The target is a cyclic nucleotide-binding domain-containing protein from Devosia sp.

Target sequence: MELDETAHILGSADFFAICTLEQRRMLAFASEQVFFEAGKTLFVAGEVISGAYVLISGELISTKLSKRVEKPVFIDAPGTVIGELALIAKHPRRATITCKTDAKLLYVPRSAFAKLMQQFPDVAVRAMAFIQDDISKYVGSLKQVRLSPAKKY

Starting antibody Fv, with heavy (HC) and light (LC) chains each numbered sequentially: VH: EVQLVESGPALVKPTQTLTLTCSFSGFSLTTLFSIVSWIRQPPGKALEWLALILGLGEFQYITYSSSLKTRLTISKDTSKSQVVLTMTNMDPVDTATYYCARVDLRNPALPMAFSLWGRGTLVTVSS VL: QPVLTQPPSASGTPGQRVTISCSGSSSNIGGKTSSWYQQVPGTAPKLLIYGNNKRPSGVPDRFSGSKSATSASLAISGLQSEDEADYYCAAYLGGTDLFLVFGGGTKLTVL

A model of the two together, with the target as the first chain:
Amino acid sequence: MELDETAHILGSADFFAICTLEQRRMLAFASEQVFFEAGKTLFVAGEVISGAYVLISGELISTKLSKRVEKPVFIDAPGTVIGELALIAKHPRRATITCKTDAKLLYVPRSAFAKLMQQFPDVAVRAMAFIQDDISKYVGSLKQVRLSPAKKY
Amino acid sequence: EVQLVESGPALVKPTQTLTLTCSFSGFSLTTLFSIVSWIRQPPGKALEWLALILGLGEFQYITYSSSLKTRLTISKDTSKSQVVLTMTNMDPVDTATYYCARVDLRNPALPMAFSLWGRGTLVTVSS
Amino acid sequence: QPVLTQPPSASGTPGQRVTISCSGSSSNIGGKTSSWYQQVPGTAPKLLIYGNNKRPSGVPDRFSGSKSATSASLAISGLQSEDEADYYCAAYLGGTDLFLVFGGGTKLTVL
Repeated sequence: MELDETAHILGSADFFAICTLEQRRMLAFASEQVFFEAGKTLFVAGEVISGAYVLISGELISTKLSKRVEKPVFIDAPGTVIGELALIAKHPRRATITCKTDAKLLYVPRSAFAKLMQQFPDVAVRAMAFIQDDISKYVGSLKQVRLSPAKKY
Repeated sequence: EVQLVESGPALVKPTQTLTLTCSFSGFSLTTLFSIVSWIRQPPGKALEWLALILGLGEFQYITYSSSLKTRLTISKDTSKSQVVLTMTNMDPVDTATYYCARVDLRNPALPMAFSLWGRGTLVTVSS
Repeated sequence: QPVLTQPPSASGTPGQRVTISCSGSSSNIGGKTSSWYQQVPGTAPKLLIYGNNKRPSGVPDRFSGSKSATSASLAISGLQSEDEADYYCAAYLGGTDLFLVFGGGTKLTVL
């Protein structure tokens, strides 16, 4: 995948709007395209992952860790970011992500994002603002509201 | 509610090293994200920014006033809810009230707005 | 070191409108956001204006802020005796570094 194509994919994600085009190119250089066959699990609830994923193609199923039965959330929009909090913190995932179809994703390592923030601390300030604005009060998963197709209301 | 309290010696002799601790209490989302500054104010004079530490999860960024950079060290321990400032080679001109201040993370549009201040601690530098 | 320049003093009578200026350059104020702090003598500073023109909860609407390319301004309408205090503008300098700079302060006297 060309560097500019990867940077464009990052630019389609709301989270990475905190970066300039050149900053997205720097992230793109450190990012890795990954492929998962249908039925494979990206990660399980309780797992600590070392980066975030950006959906390029395919469909994913998000199943939240809960004592109650909850409906799965489907993720099929290209550019959807999975686990953006993992770019800044080591937190257990609250959901299991499984591939409904073959899926292609972009993996953005936490270490790459940390290096970017060290060179451009304004990115850190904007990331903090983004995450605070996106928390929707008491939601345990920062991405639950944004990833929920229930907004198909 | 988050409170900030500065602690340290009230009197320091010239050439000694000053160590100040800013302690904050109250659990909140701010333990994951913080921007804390030290600011001083000599008696009857203007506010002077000294140092800033930004924490964002595992990420940390530190910057200092350019004129005082060689004398200052700032550090943070999120597990203890403390920020520590060290200033070397103190001189009588460094006599001031020292404040710690924190960004209120409930205001995401402009995180460099210090809405939470300690009451300050006066440090006198005299032989 | 970048400088934000404020008049050292300002005055008004109760009910009047007073404006306090904060002059900088396109490199400090022009590309950055400004804030204002009120300090009653003997107390810690209190955030008065953030985001150039926004008020935190508890700050009366008679306080307002604005910014241009090279300056920021604080306006106090309906001046009251309790507004007698020192006022500081501040800006942060972003890019590859984060610096915070304060203006020299303005002592407001209510006559």

All structures and binding outcomes here are a computer model's predictions, not measurements.

## Mutant 1

HC G55A/L56P/E58H alters CDR-H2. HC Gly55 grazes target Met128, and HC Leu56 rests against target Ile88, Met117, Ala124 and Met128. HC Glu58 shares a backbone hydrogen bond with target Ile88 and touches Lys90.

Predicted binding is greatly reduced. The model cannot place the antibody reliably, so the new contacts are unknown. Proline is a plausible cause, since it removes a well-packed leucine and constrains the backbone, but no mutation is tested alone.

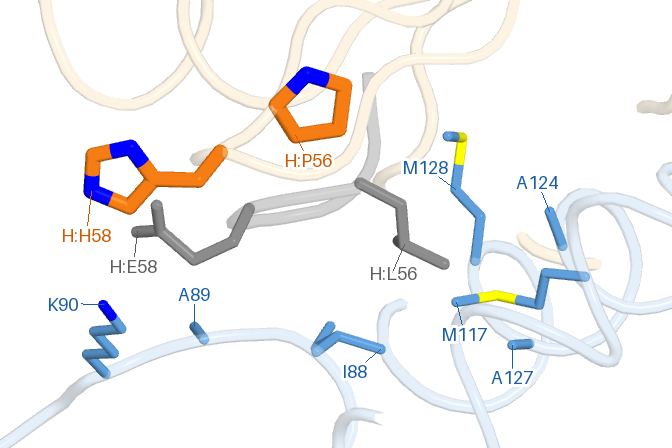
HC L56P/E58H near target Ile88, Lys90, Met117 and Met128, with old side chains gray, new ones orange and target residues blue. Each close-up shows one of several predicted models, with close polar atoms joined by dashes; the text follows the consensus of the predictions, so the two can differ.

## Mutant 2

In HC F33V/Y61S/P108L, the original phenylalanine contacts target Ile88 and Ile131, the tyrosine covers target Pro121, and the proline skims target Asp133.

The mutant is much less likely to bind, by the model. HC Val33 meets target Met128 and HC Leu108 meets target Ala129, but HC Ser61 scarcely reaches target Pro121 and HC Phe59 leaves target Ala114. Removing two aromatic rings probably costs more packing than the replacements recover.

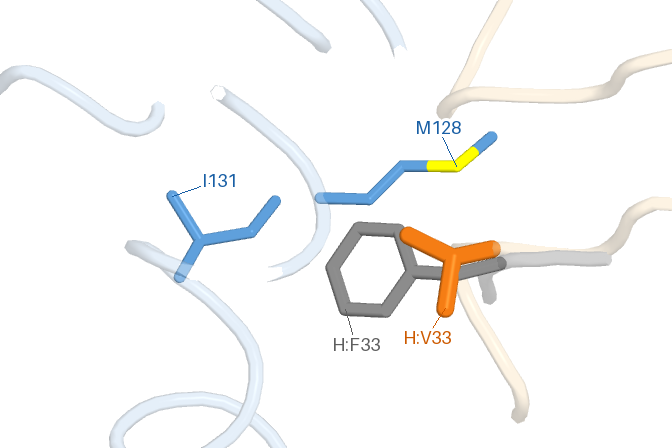
HC F33V beside target Met128 and Ile131.

## Mutant 3

HC F33R puts a charge where phenylalanine contacts target Ile88 and Ile131. It comes with LC L93Y/D97G, replacing a leucine without stable contact and an aspartate that brushes target Pro121.

The combination is predicted to weaken binding severely, and no reliable complex emerges. Arginine may be costly to bury among hydrophobic residues, although the LC mutations could contribute.

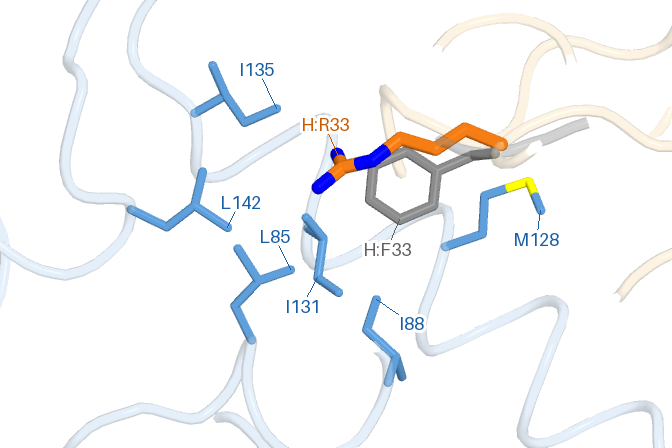
HC F33R among target Leu85, Ile88, Met128 and Ile131.

## Mutant 4

HC F33N/L105V/P108V replaces the same phenylalanine and the proline near target Asp133. It also shortens HC Leu105, which lies against target Met128 and Gln132 and hydrogen-bonds to the latter through its backbone.

Predicted binding is essentially unchanged. HC Asn33 and Val105 both contact target Met128, while HC Val108 grazes target Ala129. HC Leu110 gains contact with target Arg126, and LC Tyr92 hydrogen-bonds to target Asp122, perhaps offsetting the lost ring.

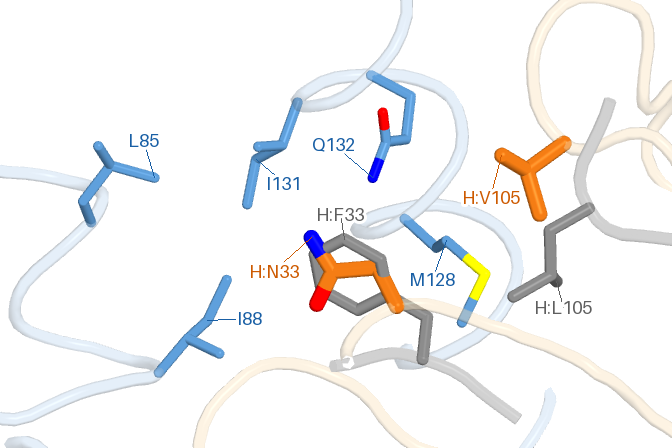
HC F33N/L105V with target Ile88, Met128, Ile131 and Gln132.

## Mutant 5

HC S34F/P111F is combined with LC L98H. HC Ser34 lightly touches target Met128, HC Pro111 contacts target Val125, and LC Leu98 spans target Pro121 and Val125.

Predicted binding is reduced. HC Phe111 reaches target Val125, Met128 and Ala129, but HC Phe34 and LC His98 make no lasting contact. The more polar histidine may suit this nonpolar patch less well than leucine.

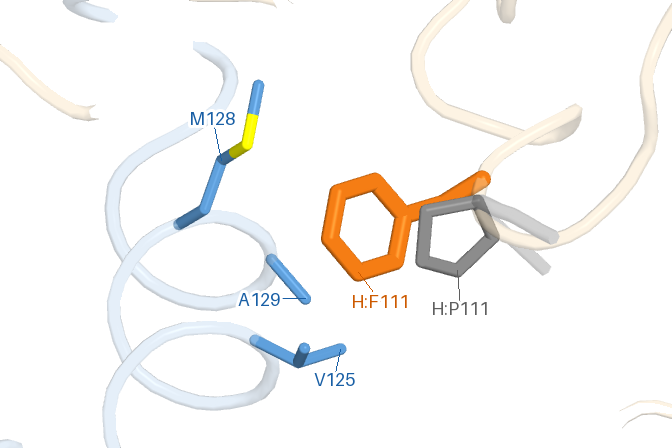
HC P111F beside target Val125, Met128 and Ala129.

## Mutant 6

LC G94N adds an amide side chain in CDR-L3, where glycine just reaches target Asp122.

By the model, this mutant is about as likely to bind as the parent sequence, still the starting antibody. LC Asn94 rests against target Asp122, but touching a charged residue without a new hydrogen bond apparently adds little.

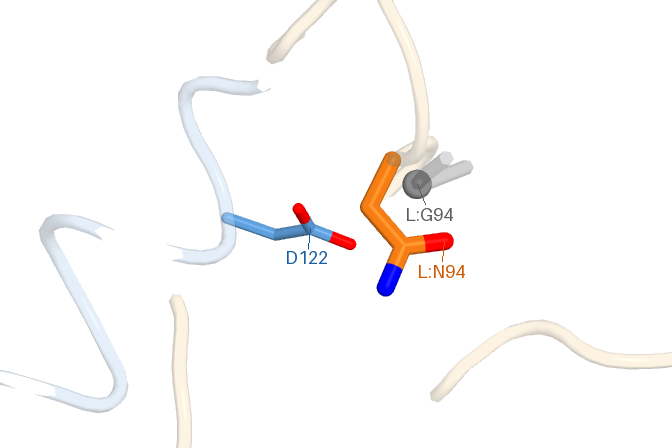
LC G94N next to target Asp122.

## Mutant 7

HC F33Y/G57T/L105A changes the ring against target Ile88 and Ile131, a glycine skimming target Ile88 and Ala89, and the leucine on target Met128 and Gln132.

Predicted binding falls sharply, and the model finds no dependable arrangement. Branched threonine may distort CDR-H2 at a position suited to glycine, while alanine offers less packing surface than leucine. These effects cannot be separated.

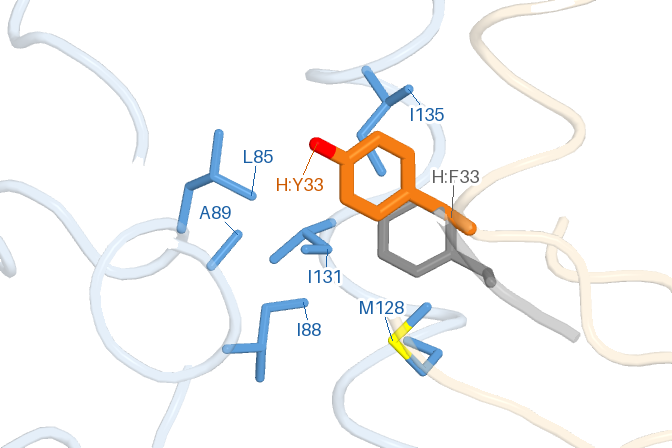
HC F33Y among target Leu85, Ile88, Met128 and Ile131.

## Mutant 8

HC E58D shortens an acidic side chain by one methylene. The glutamate touches target Lys90 and pairs its backbone with that of target Ile88.

Predicted binding is improved, and this becomes the parent sequence. HC Asp58 keeps the backbone bond, contacts target Ala89 and adds a hydrogen bond to the backbone of target Lys90. Since the charge is conserved, the gain probably reflects a better fit of the shorter side chain to this target loop.

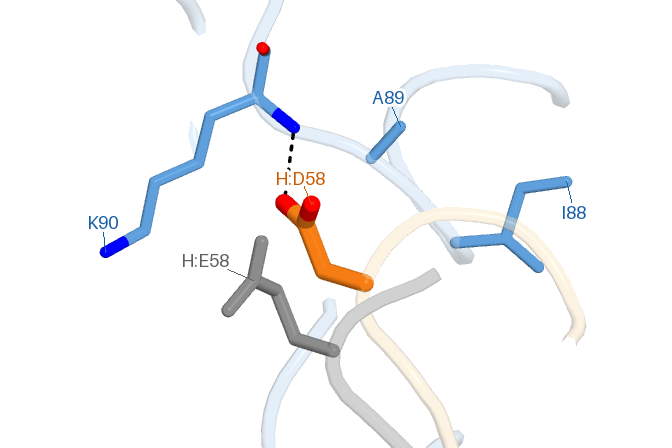
HC E58D beside target Ile88, Ala89 and Lys90.

## Mutant 9

HC L105V, now alone, trims the leucine that contacts target Met128 and bonds through its backbone to target Gln132.

The mutation leaves predicted binding about the same and is not kept. HC Val105 only brushes target Gln132, suggesting that the leucine's contacts bring little net benefit.

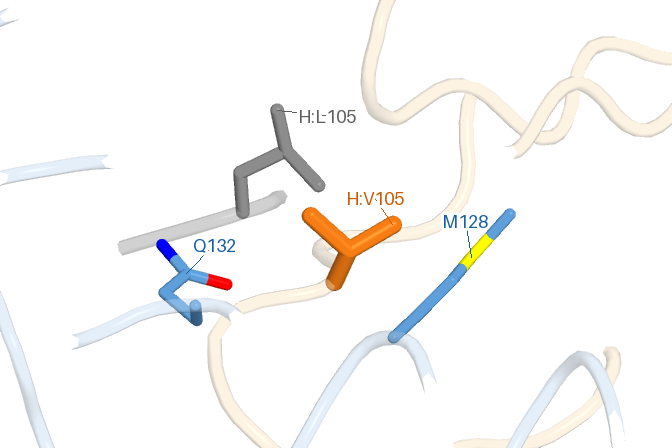
HC L105V with target Met128 and Gln132.

## Mutant 10

HC L105V/N107L repeats that trim and replaces an asparagine grazing target Gln132. Alongside it, LC Y92D removes a tyrosine hydrogen-bonded to target Asp122.

Predicted binding is effectively unchanged, so the parent sequence stands. The antibody shifts, HC Val105 skims target Gln132, and HC Leu107 and LC Asp92 find no steady partner. LC Gly95 loses its bond to target Asp122, and LC Leu98 leaves target Val125. The contacts do not explain why these losses are tolerated.

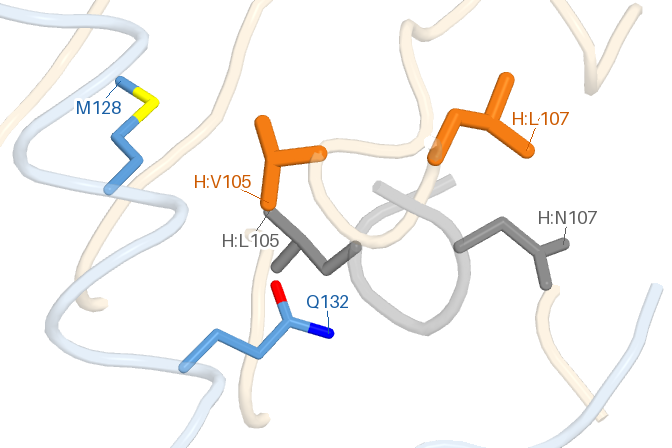
HC L105V/N107L near target Met128 and Gln132.

## Mutant 11

HC G55W/L105N replaces the glycine near target Met128 and the leucine on target Met128 and Gln132. LC T96W enlarges a threonine bordering target Gln119 and Pro121.

The model finds binding about equally likely, and the mutations are dropped. HC Trp55 only grazes target Met128, and HC Asn105 retains the backbone bond. LC Trp96 gains target Phe120 and HC Phe33 gains target Gln132, while HC Leu56 loses target Met117. Gains and losses may cancel.

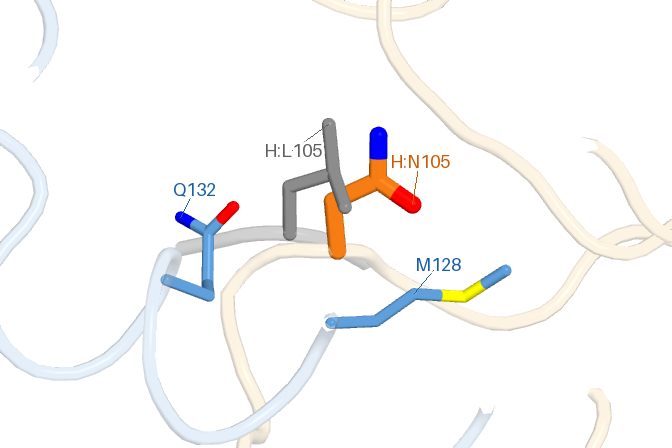
HC L105N beside target Met128 and Gln132.

## Mutant 12

HC S34V/G55L/L105V alters residues around target Met128. The serine and glycine touch it lightly, while the leucine lies against it and target Gln132.

The set is predicted to strengthen binding and joins HC E58D in the parent sequence. HC Val105 now contacts target Met128 and Ala129, while HC Val34 and Leu55 remain marginal contacts. Because HC L105V alone is neutral, one or both companions seem necessary, perhaps to settle the loops against the target helix.

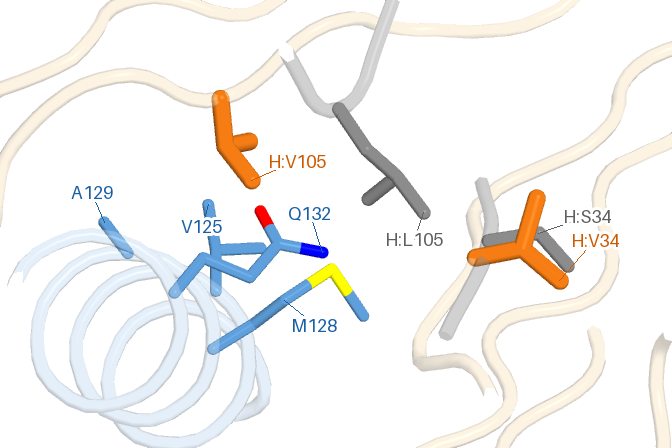
HC S34V/L105V with target Val125, Met128, Ala129 and Gln132.

## Mutant 13

In HC V34A/G57S/Y61F, the outgoing valine brushes target Met128, the glycine skims target Ile88 and Ala89, and the tyrosine contacts target Gln118 and Pro121.

This mutant is less likely to bind, by the model. HC Ala34 and Phe61 preserve the old contacts. HC Ser57 presses against target Ile88 and Ala89, but neighboring HC Asp58 loses both hydrogen bonds and its contact with target Ala89. The added side chain probably displaces this part of CDR-H2.

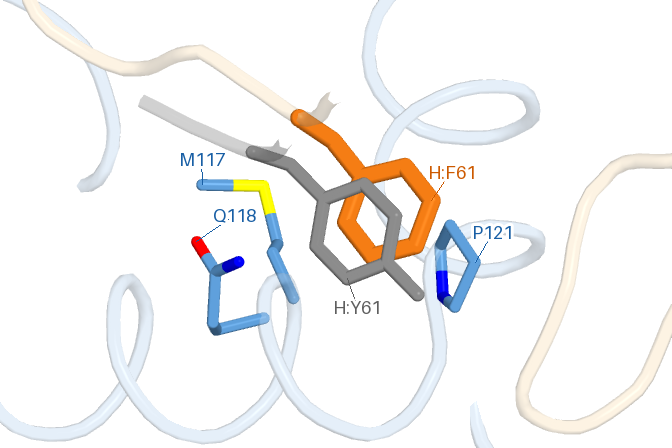
HC Y61F near target Met117, Gln118 and Pro121.

## Mutant 14

HC G57A/V105L changes that glycine again and the valine on target Met128 and Ala129. LC G95F replaces a glycine lying lightly along target Phe120, Pro121 and Asp122.

Predicted binding is reduced. HC Ala57 contacts target Ala89, and LC Phe95 covers target Pro121, Asp122 and Val125. However, the antibody shifts: HC Leu105 hardly reaches target Met128, HC Ile35 and Leu54 lose it, and HC Leu56 leaves target Met117. Bulk at either glycine may pry the central contacts apart.

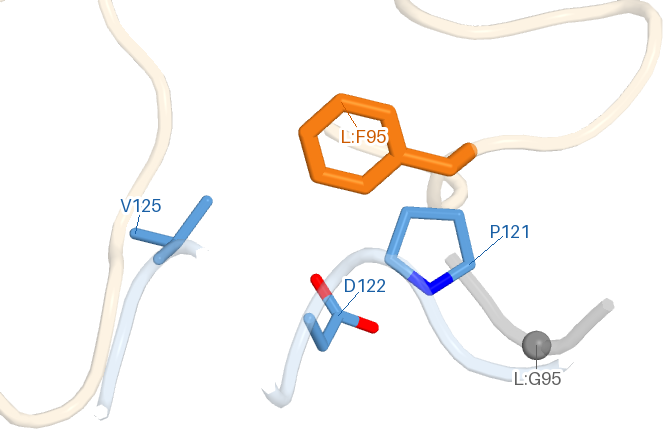
LC G95F beside target Pro121, Asp122 and Val125.

## Mutant 15

HC F33Y/P108V/P111S adds a hydroxyl to the ring now contacting target Met128, Ile131 and Gln132. It also replaces HC Pro108, on target Ala129, and HC Pro111, now without stable contact.

Predicted binding is improved, and all three mutations enter the parent sequence. HC Tyr33 contacts target Met128 and Gln132, while HC Val108 and Ser111 have no steady partners. HC Leu32 gains target Leu85, HC Asn107 gains target Ala129, and HC Val105 trades target Met128 for a backbone bond to Gln132. Removing the prolines may let CDR-H3 reseat, though the tyrosine could also contribute.

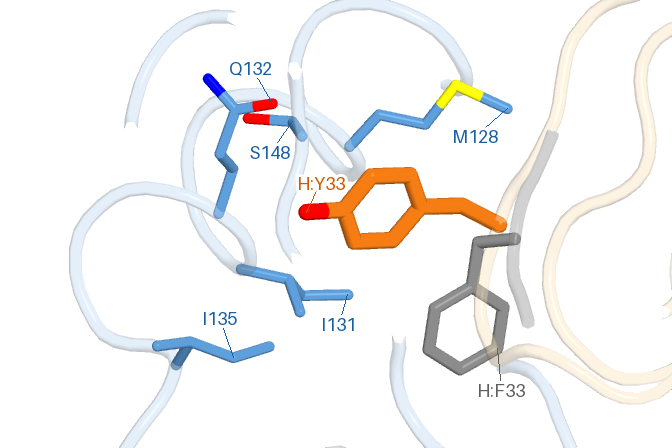
HC F33Y with target Met128, Ile131 and Gln132.

## Mutant 16

HC G26N changes a CDR-H1 glycine whose backbone hydrogen-bonds to target Arg146.

Predicted binding stays about level, and the glycine is retained. HC Asn26 makes no persistent contact, so this peripheral bond probably contributes little.

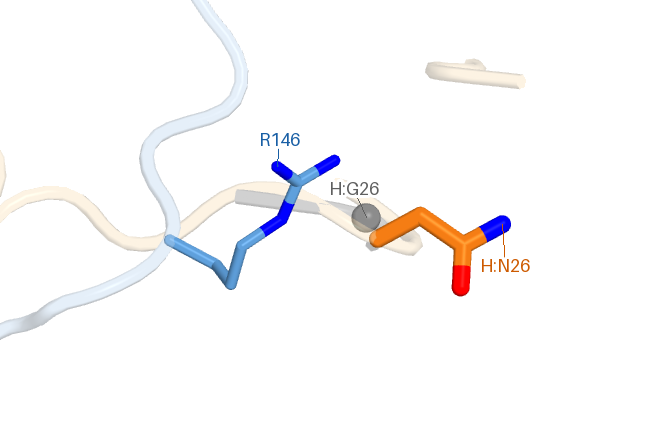
HC G26N and target Arg146.

## Mutant 17

HC D58G/F59L is combined with LC Y50F. HC Asp58 grips target Ile88 through Lys90, and HC Phe59 covers target Ala114, Met117, Gln118 and Ala124. LC Tyr50, in the framework, contacts target Tyr153.

The mutations are predicted to weaken binding greatly. In a shifted complex, HC Gly58 only brushes target Ile88, HC Leu59 keeps just target Met117 and Gln118, and LC Phe50 disengages. HC Leu54, Tyr61 and Val105 also lose interactions. Weakening adjacent CDR-H2 anchors probably loosens the wider interface.

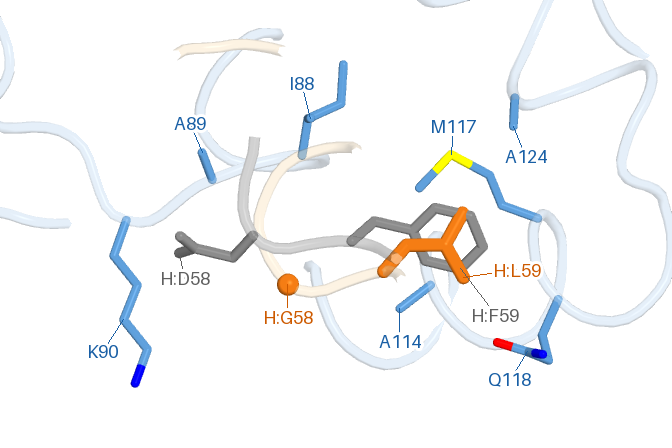
HC D58G/F59L with target Ile88, Lys90, Ala114, Met117 and Gln118.

## What the target wants

The best design is mutant 15, carrying HC F33Y/S34V/G55L/E58D/L105V/P108V/P111S and an unaltered LC. Its predicted binding is greatly improved over the start, and its interface is modelled with confidence.

Final sequence: VH: EVQLVESGPALVKPTQTLTLTCSFSGFSLTTLYVIVSWIRQPPGKALEWLALILLLGDFQYITYSSSLKTRLTISKDTSKSQVVLTMTNMDPVDTATYYCARVDVRNVALSMAFSLWGRGTLVTVSS VL: QPVLTQPPSASGTPGQRVTISCSGSSSNIGGKTSSWYQQVPGTAPKLLIYGNNKRPSGVPDRFSGSKSATSASLAISGLQSEDEADYYCAAYLGGTDLFLVFGGGTKLTVL

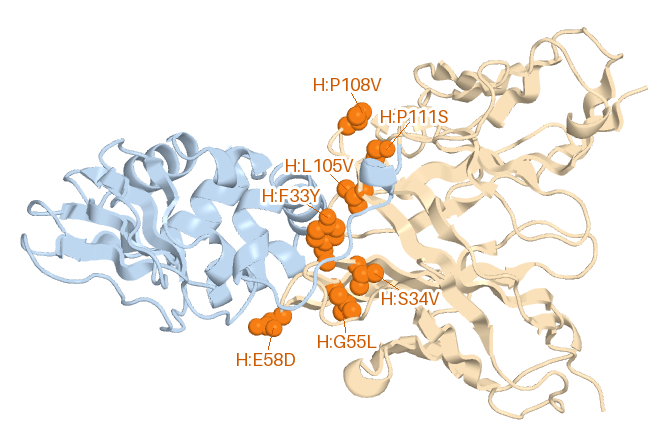
The final complex, with the target pale blue, the antibody pale orange and side chains that differ from the start as orange spheres.

The predictions favor hydrophobic coverage of target Ile88, Met117, Ala124 and Met128, supplied by aliphatic HC Ile35, Leu54 and Leu56 and aromatic HC Phe59. HC Leu32 and Tyr33 extend this surface, while HC Tyr61, HC Val105 and LC Leu98 cover target Pro121 and Val125 between them.

Among polar contacts, the best-supported preference is the short acid HC Asp58, bonded to the target backbone beside a small, flexible HC Gly57. In the final model, target Asp122 also takes a salt bridge from LC Lys32 and a backbone hydrogen bond from LC Gly95.

HC positions 55 and 105 tolerate varied side chains, and the gains beyond HC E58D are supported only as sets. Although the evidence comes from combined mutations, the predictions argue against replacing HC Gly57, putting proline at HC 56 or arginine at HC 33, and shrinking HC Asp58, Phe59 or Tyr61. They favor preserving the central packing and the CDR-H2 hydrogen bonds over adding contacts at the rim.